Scientist: The target is a MOSC domain-containing protein: MELLASPAHRFEGRPADGPAPAPAGELAGEIRIRAGLGIVGDRYFNHPAHRDASITVIARESLPDGAGLAETRRNILVAGLRFGRRTLDDLVGSVLTLDSGDGPVRLAVRRRANPCAWMDVTLGPGAWRALRGRGGIRCVPLDDGVLRVGPLTASAQPATVVP

The starting nanobody, numbered sequentially rather than by an antibody scheme, is: QVQLVQSGGGLVQAGGSLRLSCAASVRLSGDYFLGWYRQAPGKQRELVADIDSDGSTNYADSGKGRFTISRDNAKNTVYLQMNRLKPEDTAVYYCHALLLGGRPYFAWGQGTQVTVSS

Here is the predicted structure of the unmutated complex.
């Protein structure tokens, strides 16, 4: 599992002009998560426009070799996860639980993260089309917690009626 | 904890209309979203529409222009009016709540079948 938290929006202006420079240290060794708010120090933390979608997750298996979080601007990169016959991108309406050794963090999966024209800029021509339906997921955290780079356990359960 | 009780749904001919209702068991306060997801056989669950505590609405492209979400705060109820229904709208529709005030949680109603015949 790889992690990004960044105060900067790099995909601003026109794709033809390229992304803004990345701040140093945005590829994090760990992230602090606040329930309902997102990732501490991320550009979407406690952001009014992203209240229900403050965290993004993408599968390594969706990306070309050598591409990662800096190129996609997703927060969490996961690899080797199995959810029965479902992929990560199929988890909309489920609760995804991630645990990297500091306890479980539950993420409500709200919708797919659609790729945009910037993918062709950062990942090469055709990446935008290639990531259609595979651009990851947008989530809101249900727990406070910490996620760390390295080994990960994950599970997904459908949200059901809670008495 | 919030329980979500759905009503509405059923069988309708293409071009017809249905209204779905979802009542929350308690008055919601603070920051929240209420609305619907749907899941057709063999397909992933997708967001259809929701409305937040401020009254702002969000619609998936598949129903935009045909579906309208509204809220009755006095009854703690959200409605989905679905017009000009198509066979591809056939799915189980799930009311959902995302509560962000206090301790956050994400919950679903029991689901209701909507079937649109050609």
């Amino acid at each position: 599992m790889e992690l990004l938290a960044s105060p900067a929006h790099r995909f601003e202006g026109r794709p033809a002009d390229g992304p803004a420079p990345a701040p140093a240290g945005e590829l994090a060794g760990e992230i602090r998560i606040r329930a309902g708010l997102g990732i501490v120090g991320d550009r979407y933390f406690n952001h009014p426009a992203h209240r229900d979608a403050s965290i993004t997750v993408i599968a390594r298996e969706s990306l070309p070799d050598g591409a990662g979080l800096a190129e996609t601007r997703r927060n969490i990169l996961v690899a080797g996860l199995r959810f029965g016959r479902r992929t990560l991108d199929d988890l909309v309406g489920s609760v995804l639980t991630l645990d990297s050794g500091d306890g479980p963090v539950r993420l409500a999966v709200r919708r797919r993260a659609n790729p945009c024209a910037w993918m062709d800029v950062t990942l090469g021509p055709g990446a935008w089309r290639a990531l259609r339906g595979r651009g990851g997921i947008r989530c809101v955290p249900l727990d406070d917690g910490v996620l760390r780079v390295g080994p990960l356990t994950a599970s997904a359960q459908p949200a059901t009626v809670v008495p | 904890q919030v329980q979500l009780v759905q009503s509405g749904g059923g069988l309708v001919q293409a071009g017809g209309s249905l209204r779905l209702s979802c009542a929350a068991s308690v008055r919601l306060s603070g920051d929240y979203f209420l609305g619907w997801y749907r899941q057709a056989p063999g397909k992933q669950r997708e967001l259809v529409a929701d409305i937040d505590s401020d009254g702002s609405t969000n619609y998936a492209d598949s129903g935009k222009g045909r579906f309208t979400i509204s809220r009755d705060n006095a009854k703690n109820t959200v409605y989905l009016q679905m017009n000009r229904l198509k066979p591809e709208d056939t799915a189980v529709y799930y009311c959902h709540a995302l509560l962000l005030g206090g301790r956050p949680y994400f919950a679903w109603g029991q689901g209701t079948q909507v079937t649109v015949s050609s």

Colleague: All structures and binding effects here are computed predictions that experiments would have to confirm.

Scientist: What does D50->Q, in the binder's CDR2, do in the first round?

Colleague: It is predicted to strengthen binding, and the variant becomes the current lead. Binder D50 forms a salt bridge with target R110 but also sits near the negatively charged target D52. Neutral glutamine hydrogen-bonds to both, so it probably relieves the repulsion while keeping hold of the arginine. Elsewhere, binder Q44 loses its hydrogen bond to target R112.

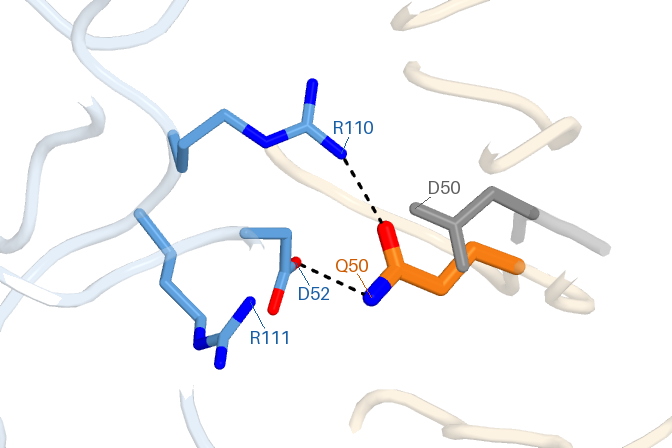
D50->Q with target D52, R110 and R111, showing the old side chain in gray, the new one in orange and target residues in blue. In every panel, a dashed line is a polar contact in that particular model; only those that persist from model to model count as bonds in the text.

Scientist: And the same exchange at the binder's own D52 in CDR2, D52->Q?

Colleague: This is predicted to weaken binding greatly, so the aspartate stays. Binder D52 makes a salt bridge with target R51, which glutamine has no charge to sustain. That loss is the likely cause, though the variant cannot be placed reliably on the target.

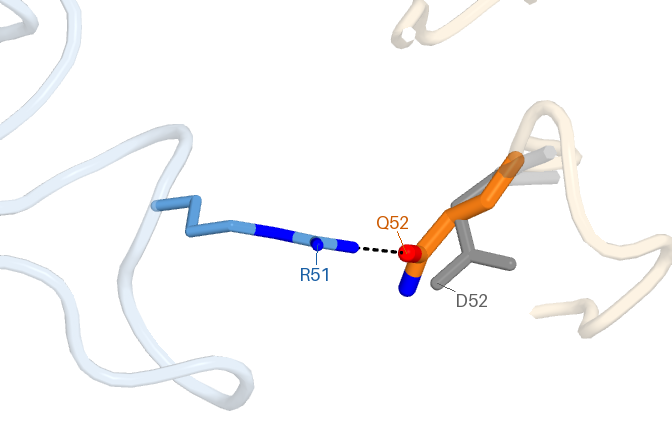
D52->Q in the binder, beside target R51.

Scientist: How does F33->W in CDR1 fare?

Colleague: It is predicted to be very harmful and is dropped. Binder F33 rests against target R51 and D52, whereas the tryptophan variant has no dependable bound arrangement. The larger ring may not fit the same space.

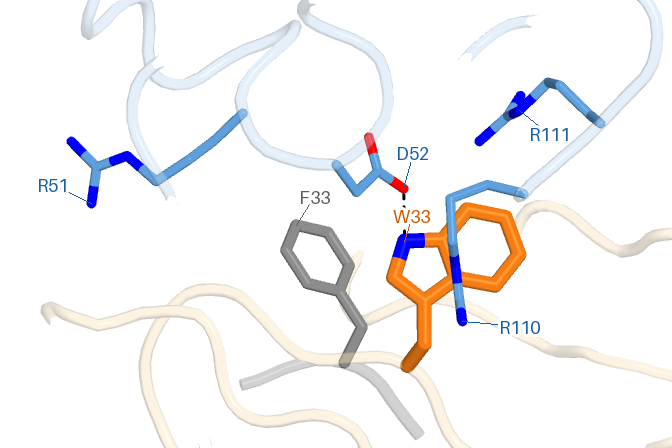
F33->W with target R51, D52, R110 and R111.

Scientist: What about lysine there, F33->K?

Colleague: Binding is again predicted to weaken sharply. Lysine could in principle pair with target D52, but no trustworthy complex emerges. It gives up the flat ring and brings positive charge toward target R51, and either could be costly.

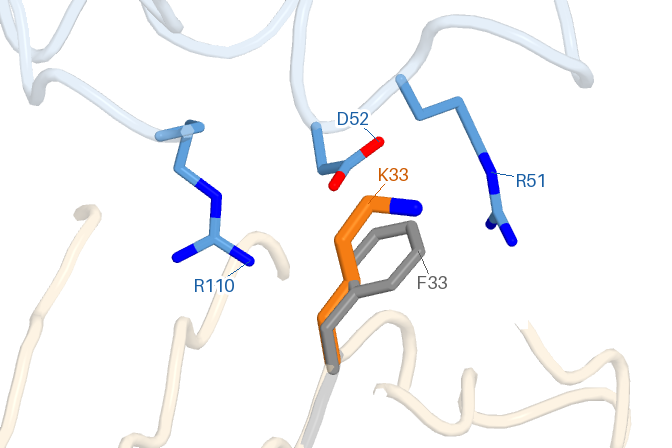
F33->K laid onto the earlier design's pose, with target R51, D52 and R110.

Scientist: In CDR3, what comes of L98->W?

Colleague: That is predicted to be strongly harmful, leaving the current lead unchanged. Binder L98 nestles against target D52, R110 and V140. Tryptophan's contacts are uncertain, but it plausibly crowds a site that suits a smaller nonpolar side chain.

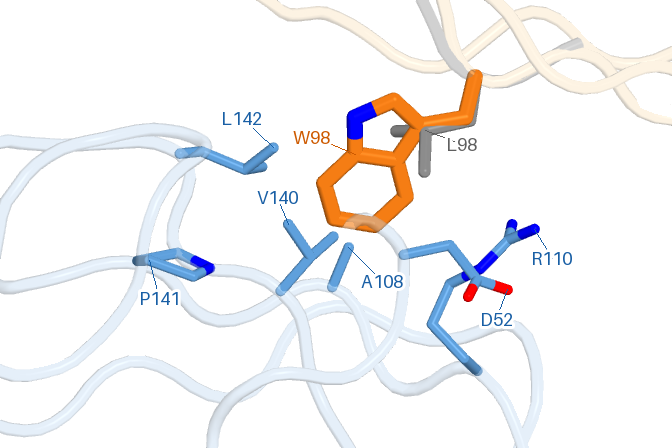
L98->W superimposed on the earlier pose, with target residues including D52, R110 and V140.

Scientist: Back in CDR1, what does F33->L do?

Colleague: It is predicted to weaken binding substantially, so F33 stays. Leucine is still hydrophobic, yet the variant finds no convincing position on the target. This suggests that the contact with target R51 and D52 depends on the ring's shape or aromatic character.

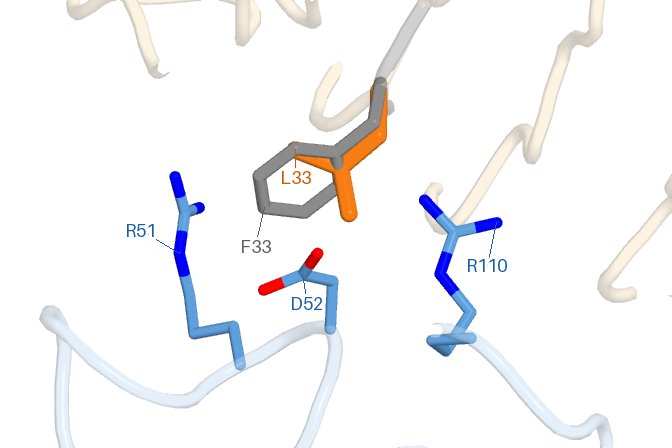
F33->L overlaid on the earlier pose, near target R51, D52 and R110.

Scientist: And D31->W, in the same loop?

Colleague: This substitution is predicted to be very harmful and is set aside. Binder D31 lies against target R51 and forms a salt bridge with it. Tryptophan removes the charge and adds bulk, but without a reliable model of the complex those effects cannot be separated.

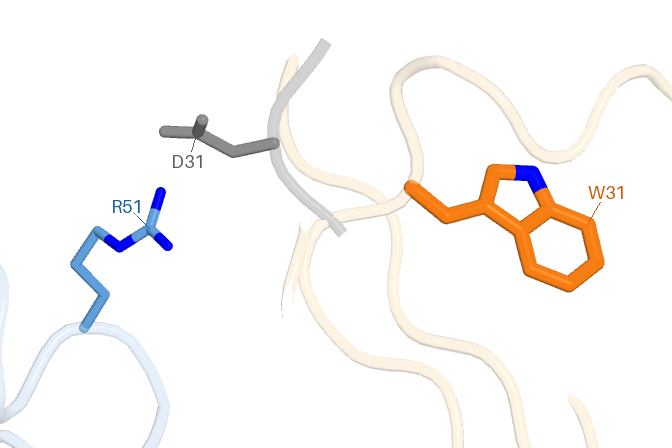
D31->W placed on the earlier pose, beside target R51.

Scientist: What happens with P104->I in CDR3?

Colleague: It is predicted to weaken binding, and proline is retained. Both side chains sit against target A35 and L142. The variant even gains contacts at target G93, which meets binder F106 and forms a backbone hydrogen bond with binder W108. The contacts don't explain the loss; perhaps proline's rigidity helps shape the loop.

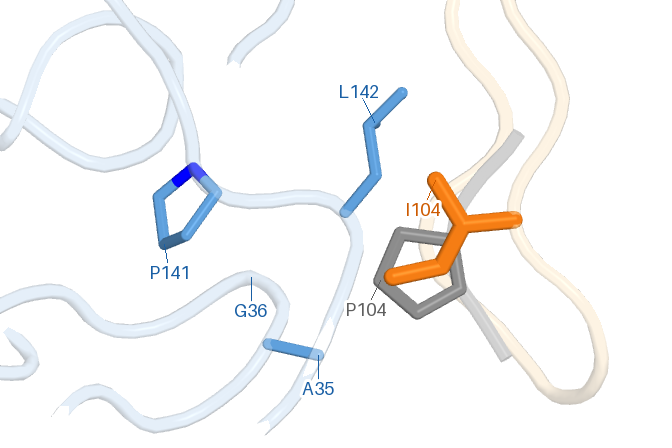
P104->I with target A35, G36, P141 and L142.

Scientist: How about L98->D, also in CDR3?

Colleague: It is predicted to weaken binding severely, so L98 remains. No credible bound structure results. Aspartate might seem a partner for target R110, but it would sit near target D52 and sacrifice the nonpolar contact with V140. Together with the tryptophan result, this suggests that both size and hydrophobicity matter.

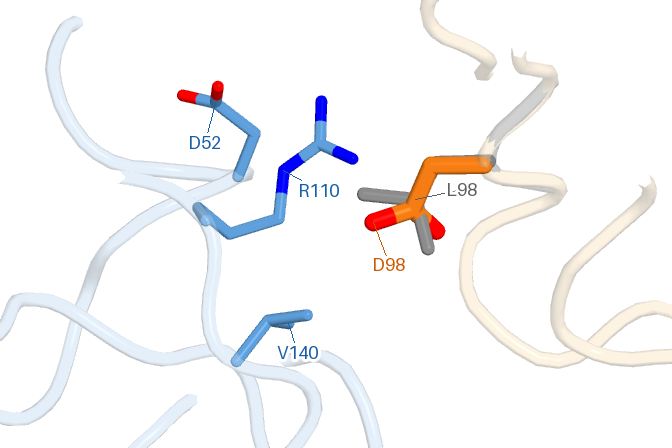
L98->D laid onto the earlier pose, with target D52, R110 and V140.

Scientist: What does the round with N58->S in CDR2 show?

Colleague: The substitution is predicted to be harmless but brings no clear gain, and it is not kept. Binder N58 only grazes target R111, and serine makes no lasting contact, so there seems little to lose. A hydrogen bond appears between binder Q44 and target D90 without evident benefit.

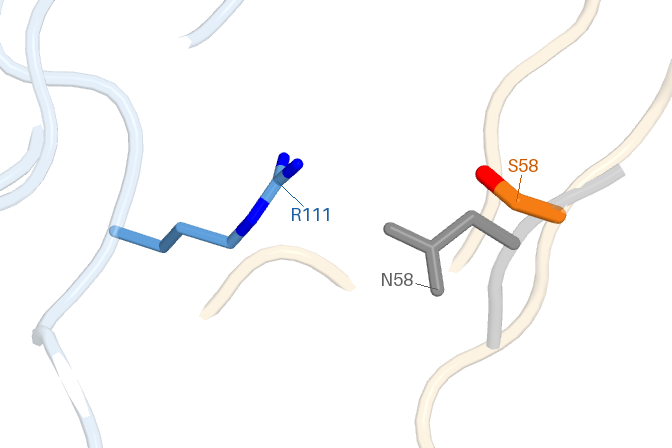
N58->S near target R111.

Scientist: And Y32->F in CDR1?

Colleague: Binding is predicted to stay about the same, so the current lead stands. Neither ring engages the target consistently, which may be why the hydroxyl is dispensable. Elsewhere, binder W108 gains a hydrogen bond to the backbone of target G93.

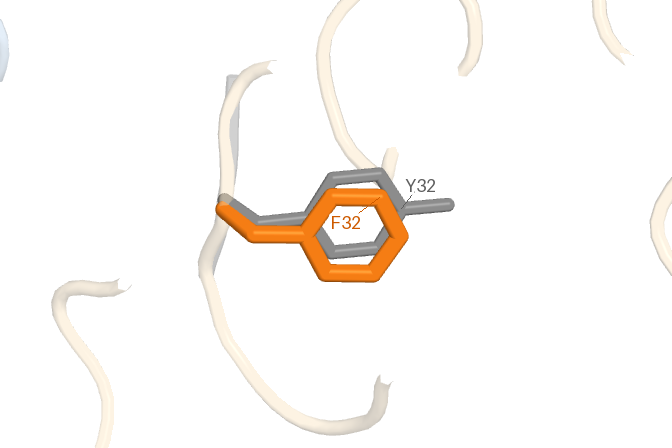
Y32->F, with no target residue close enough to be drawn.

Scientist: Next door, what is the effect of F33->N?

Colleague: It is predicted to be highly harmful and is discarded. The binding geometry becomes uncertain, and a small polar amide probably cannot cover target R51 and D52 as the ring does. Larger, charged, aliphatic and polar replacements all point to a specific fit for phenylalanine.

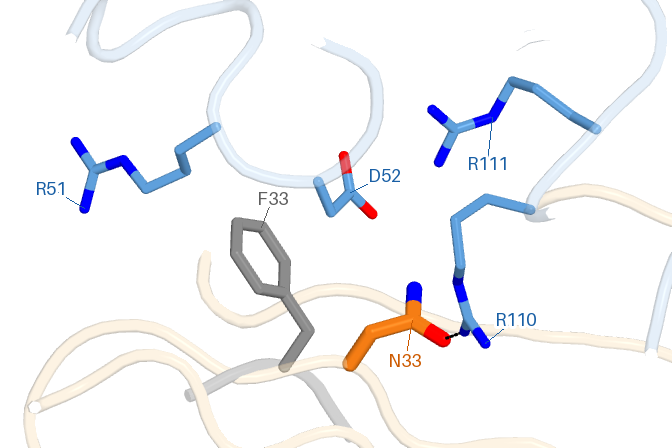
F33->N with target R51, D52, R110 and R111.

Scientist: What about L100->E in CDR3?

Colleague: Binding is predicted to weaken greatly, and the leucine stays. Binder L100 leans on target R51. Although glutamate could offer a salt bridge, the variant has no well-defined placement. Arginine also has a hydrocarbon stem and a flat face, and nonpolar contact with these may be what counts here.

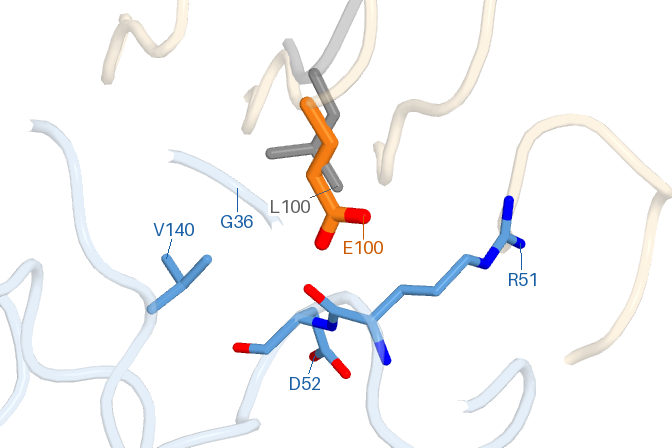
L100->E overlaid on the earlier pose, with target G36, R51, D52 and V140.

Scientist: And its neutral counterpart, L100->Q?

Colleague: That too is predicted to be very harmful and is not adopted. Its contacts cannot be assigned with confidence. Since glutamine is uncharged, the simplest reading of both rounds is that a polar group cannot replace leucine against target R51.

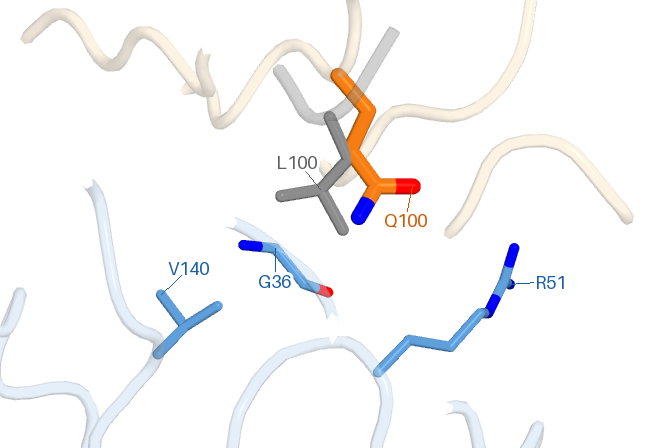
L100->Q superimposed on the earlier pose, with target G36, R51 and V140.

Scientist: Further along CDR3, how does F106->I turn out?

Colleague: It is predicted to be helpful and joins Q50 in the current lead. Binder F106 presses against target V95 and A108, while isoleucine only brushes them. Lighter contact does not itself explain the gain, though a smaller hydrophobic side chain might let neighbouring residues settle better.

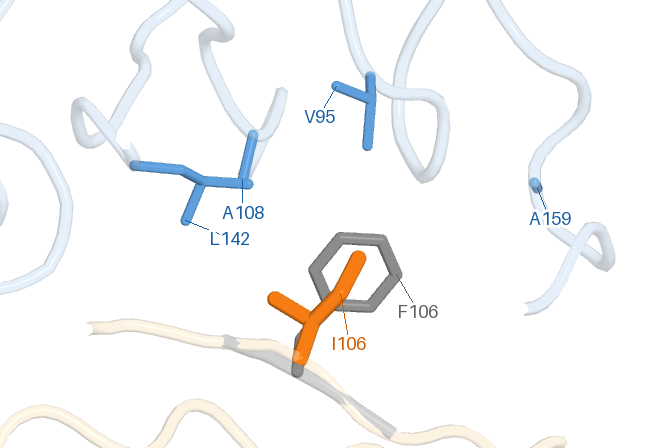
F106->I with target V95, A108, L142 and A159.

Scientist: What does R103->H do in that loop?

Colleague: It is predicted to weaken binding, so arginine is retained. In the current lead, binder R103 has no persistent partner on the target, while histidine makes glancing contact with target R106, L142 and D143. These contacts offer no clear reason for the decline.

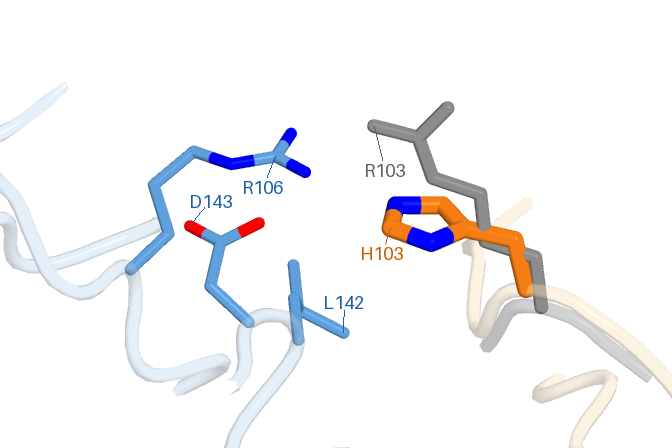
R103->H with target R106, L142 and D143.

Scientist: Returning to CDR2, what about N58->G?

Colleague: It is predicted to leave binding essentially unchanged and is not carried forward. Glycine loses the faint contact with target R111. As with serine, this suggests that the asparagine contributes little.

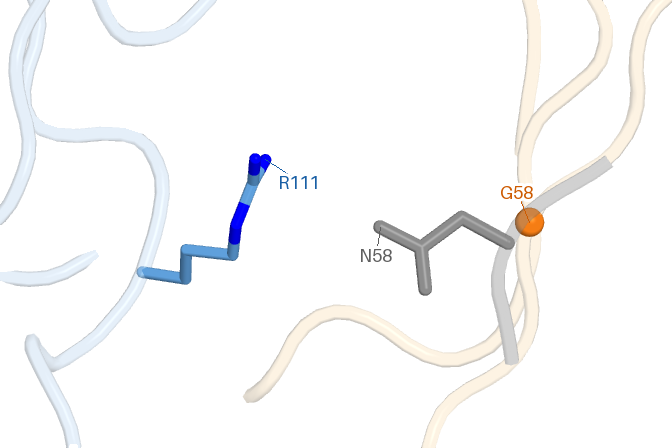
N58->G near target R111.

Scientist: And N58->D?

Colleague: This is predicted to strengthen binding, and it enters the current lead. Where asparagine merely skims target R111, the similarly sized aspartate forms a salt bridge. Because serine and glycine make little difference, the added negative charge is the likely source of the gain.

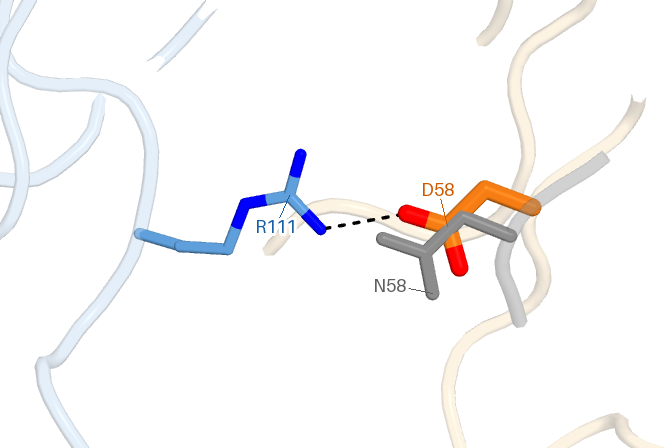
N58->D beside target R111.

Scientist: Which design comes out best overall?

Colleague: The one combining D50->Q, F106->I and N58->D is predicted to bind far more strongly than the starting nanobody, and its interface is modelled with confidence. Its sequence is: QVQLVQSGGGLVQAGGSLRLSCAASVRLSGDYFLGWYRQAPGKQRELVAQIDSDGSTDYADSGKGRFTISRDNAKNTVYLQMNRLKPEDTAVYYCHALLLGGRPYIAWGQGTQVTVSS

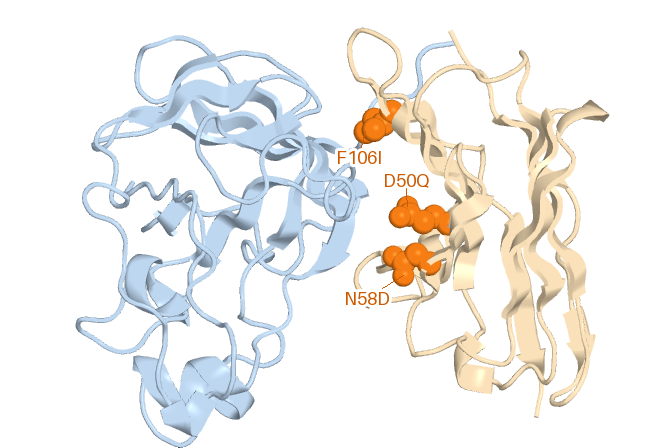
The whole final complex, with the target pale blue, the binder pale orange and the side chains that differ from the start as orange spheres.

Scientist: So what does this target want from a binder?

Colleague: The predictions favor acidic side chains placed at particular arginines: binder D31 and D52 at target R51, and binder D58 at target R111. Target R110 has the acidic target D52 nearby, and there neutral binder Q50, which hydrogen-bonds to both, is preferred. Binder Y37 and H96 also hydrogen-bond to R110, and binder W108 lies against target G93 and A159, though these positions are untested.

They also favor nonpolar side chains of the appropriate shape: binder F33 against target R51 and D52, binder L98 against target D52, R110 and V140, and binder P104 against target A35 and L142. Isoleucine is preferred to phenylalanine at binder position 106, where it meets target A159 in the final model. Binder L100 and R103 are worth keeping, although neither is among that model's main contacts.

The changes to avoid, by these predictions, are replacing F33, putting tryptophan or aspartate at L98, making L100 polar, and removing the binder's acids at target R51. Negative charge looks useful where it reaches an arginine without facing another acid or displacing a nonpolar contact.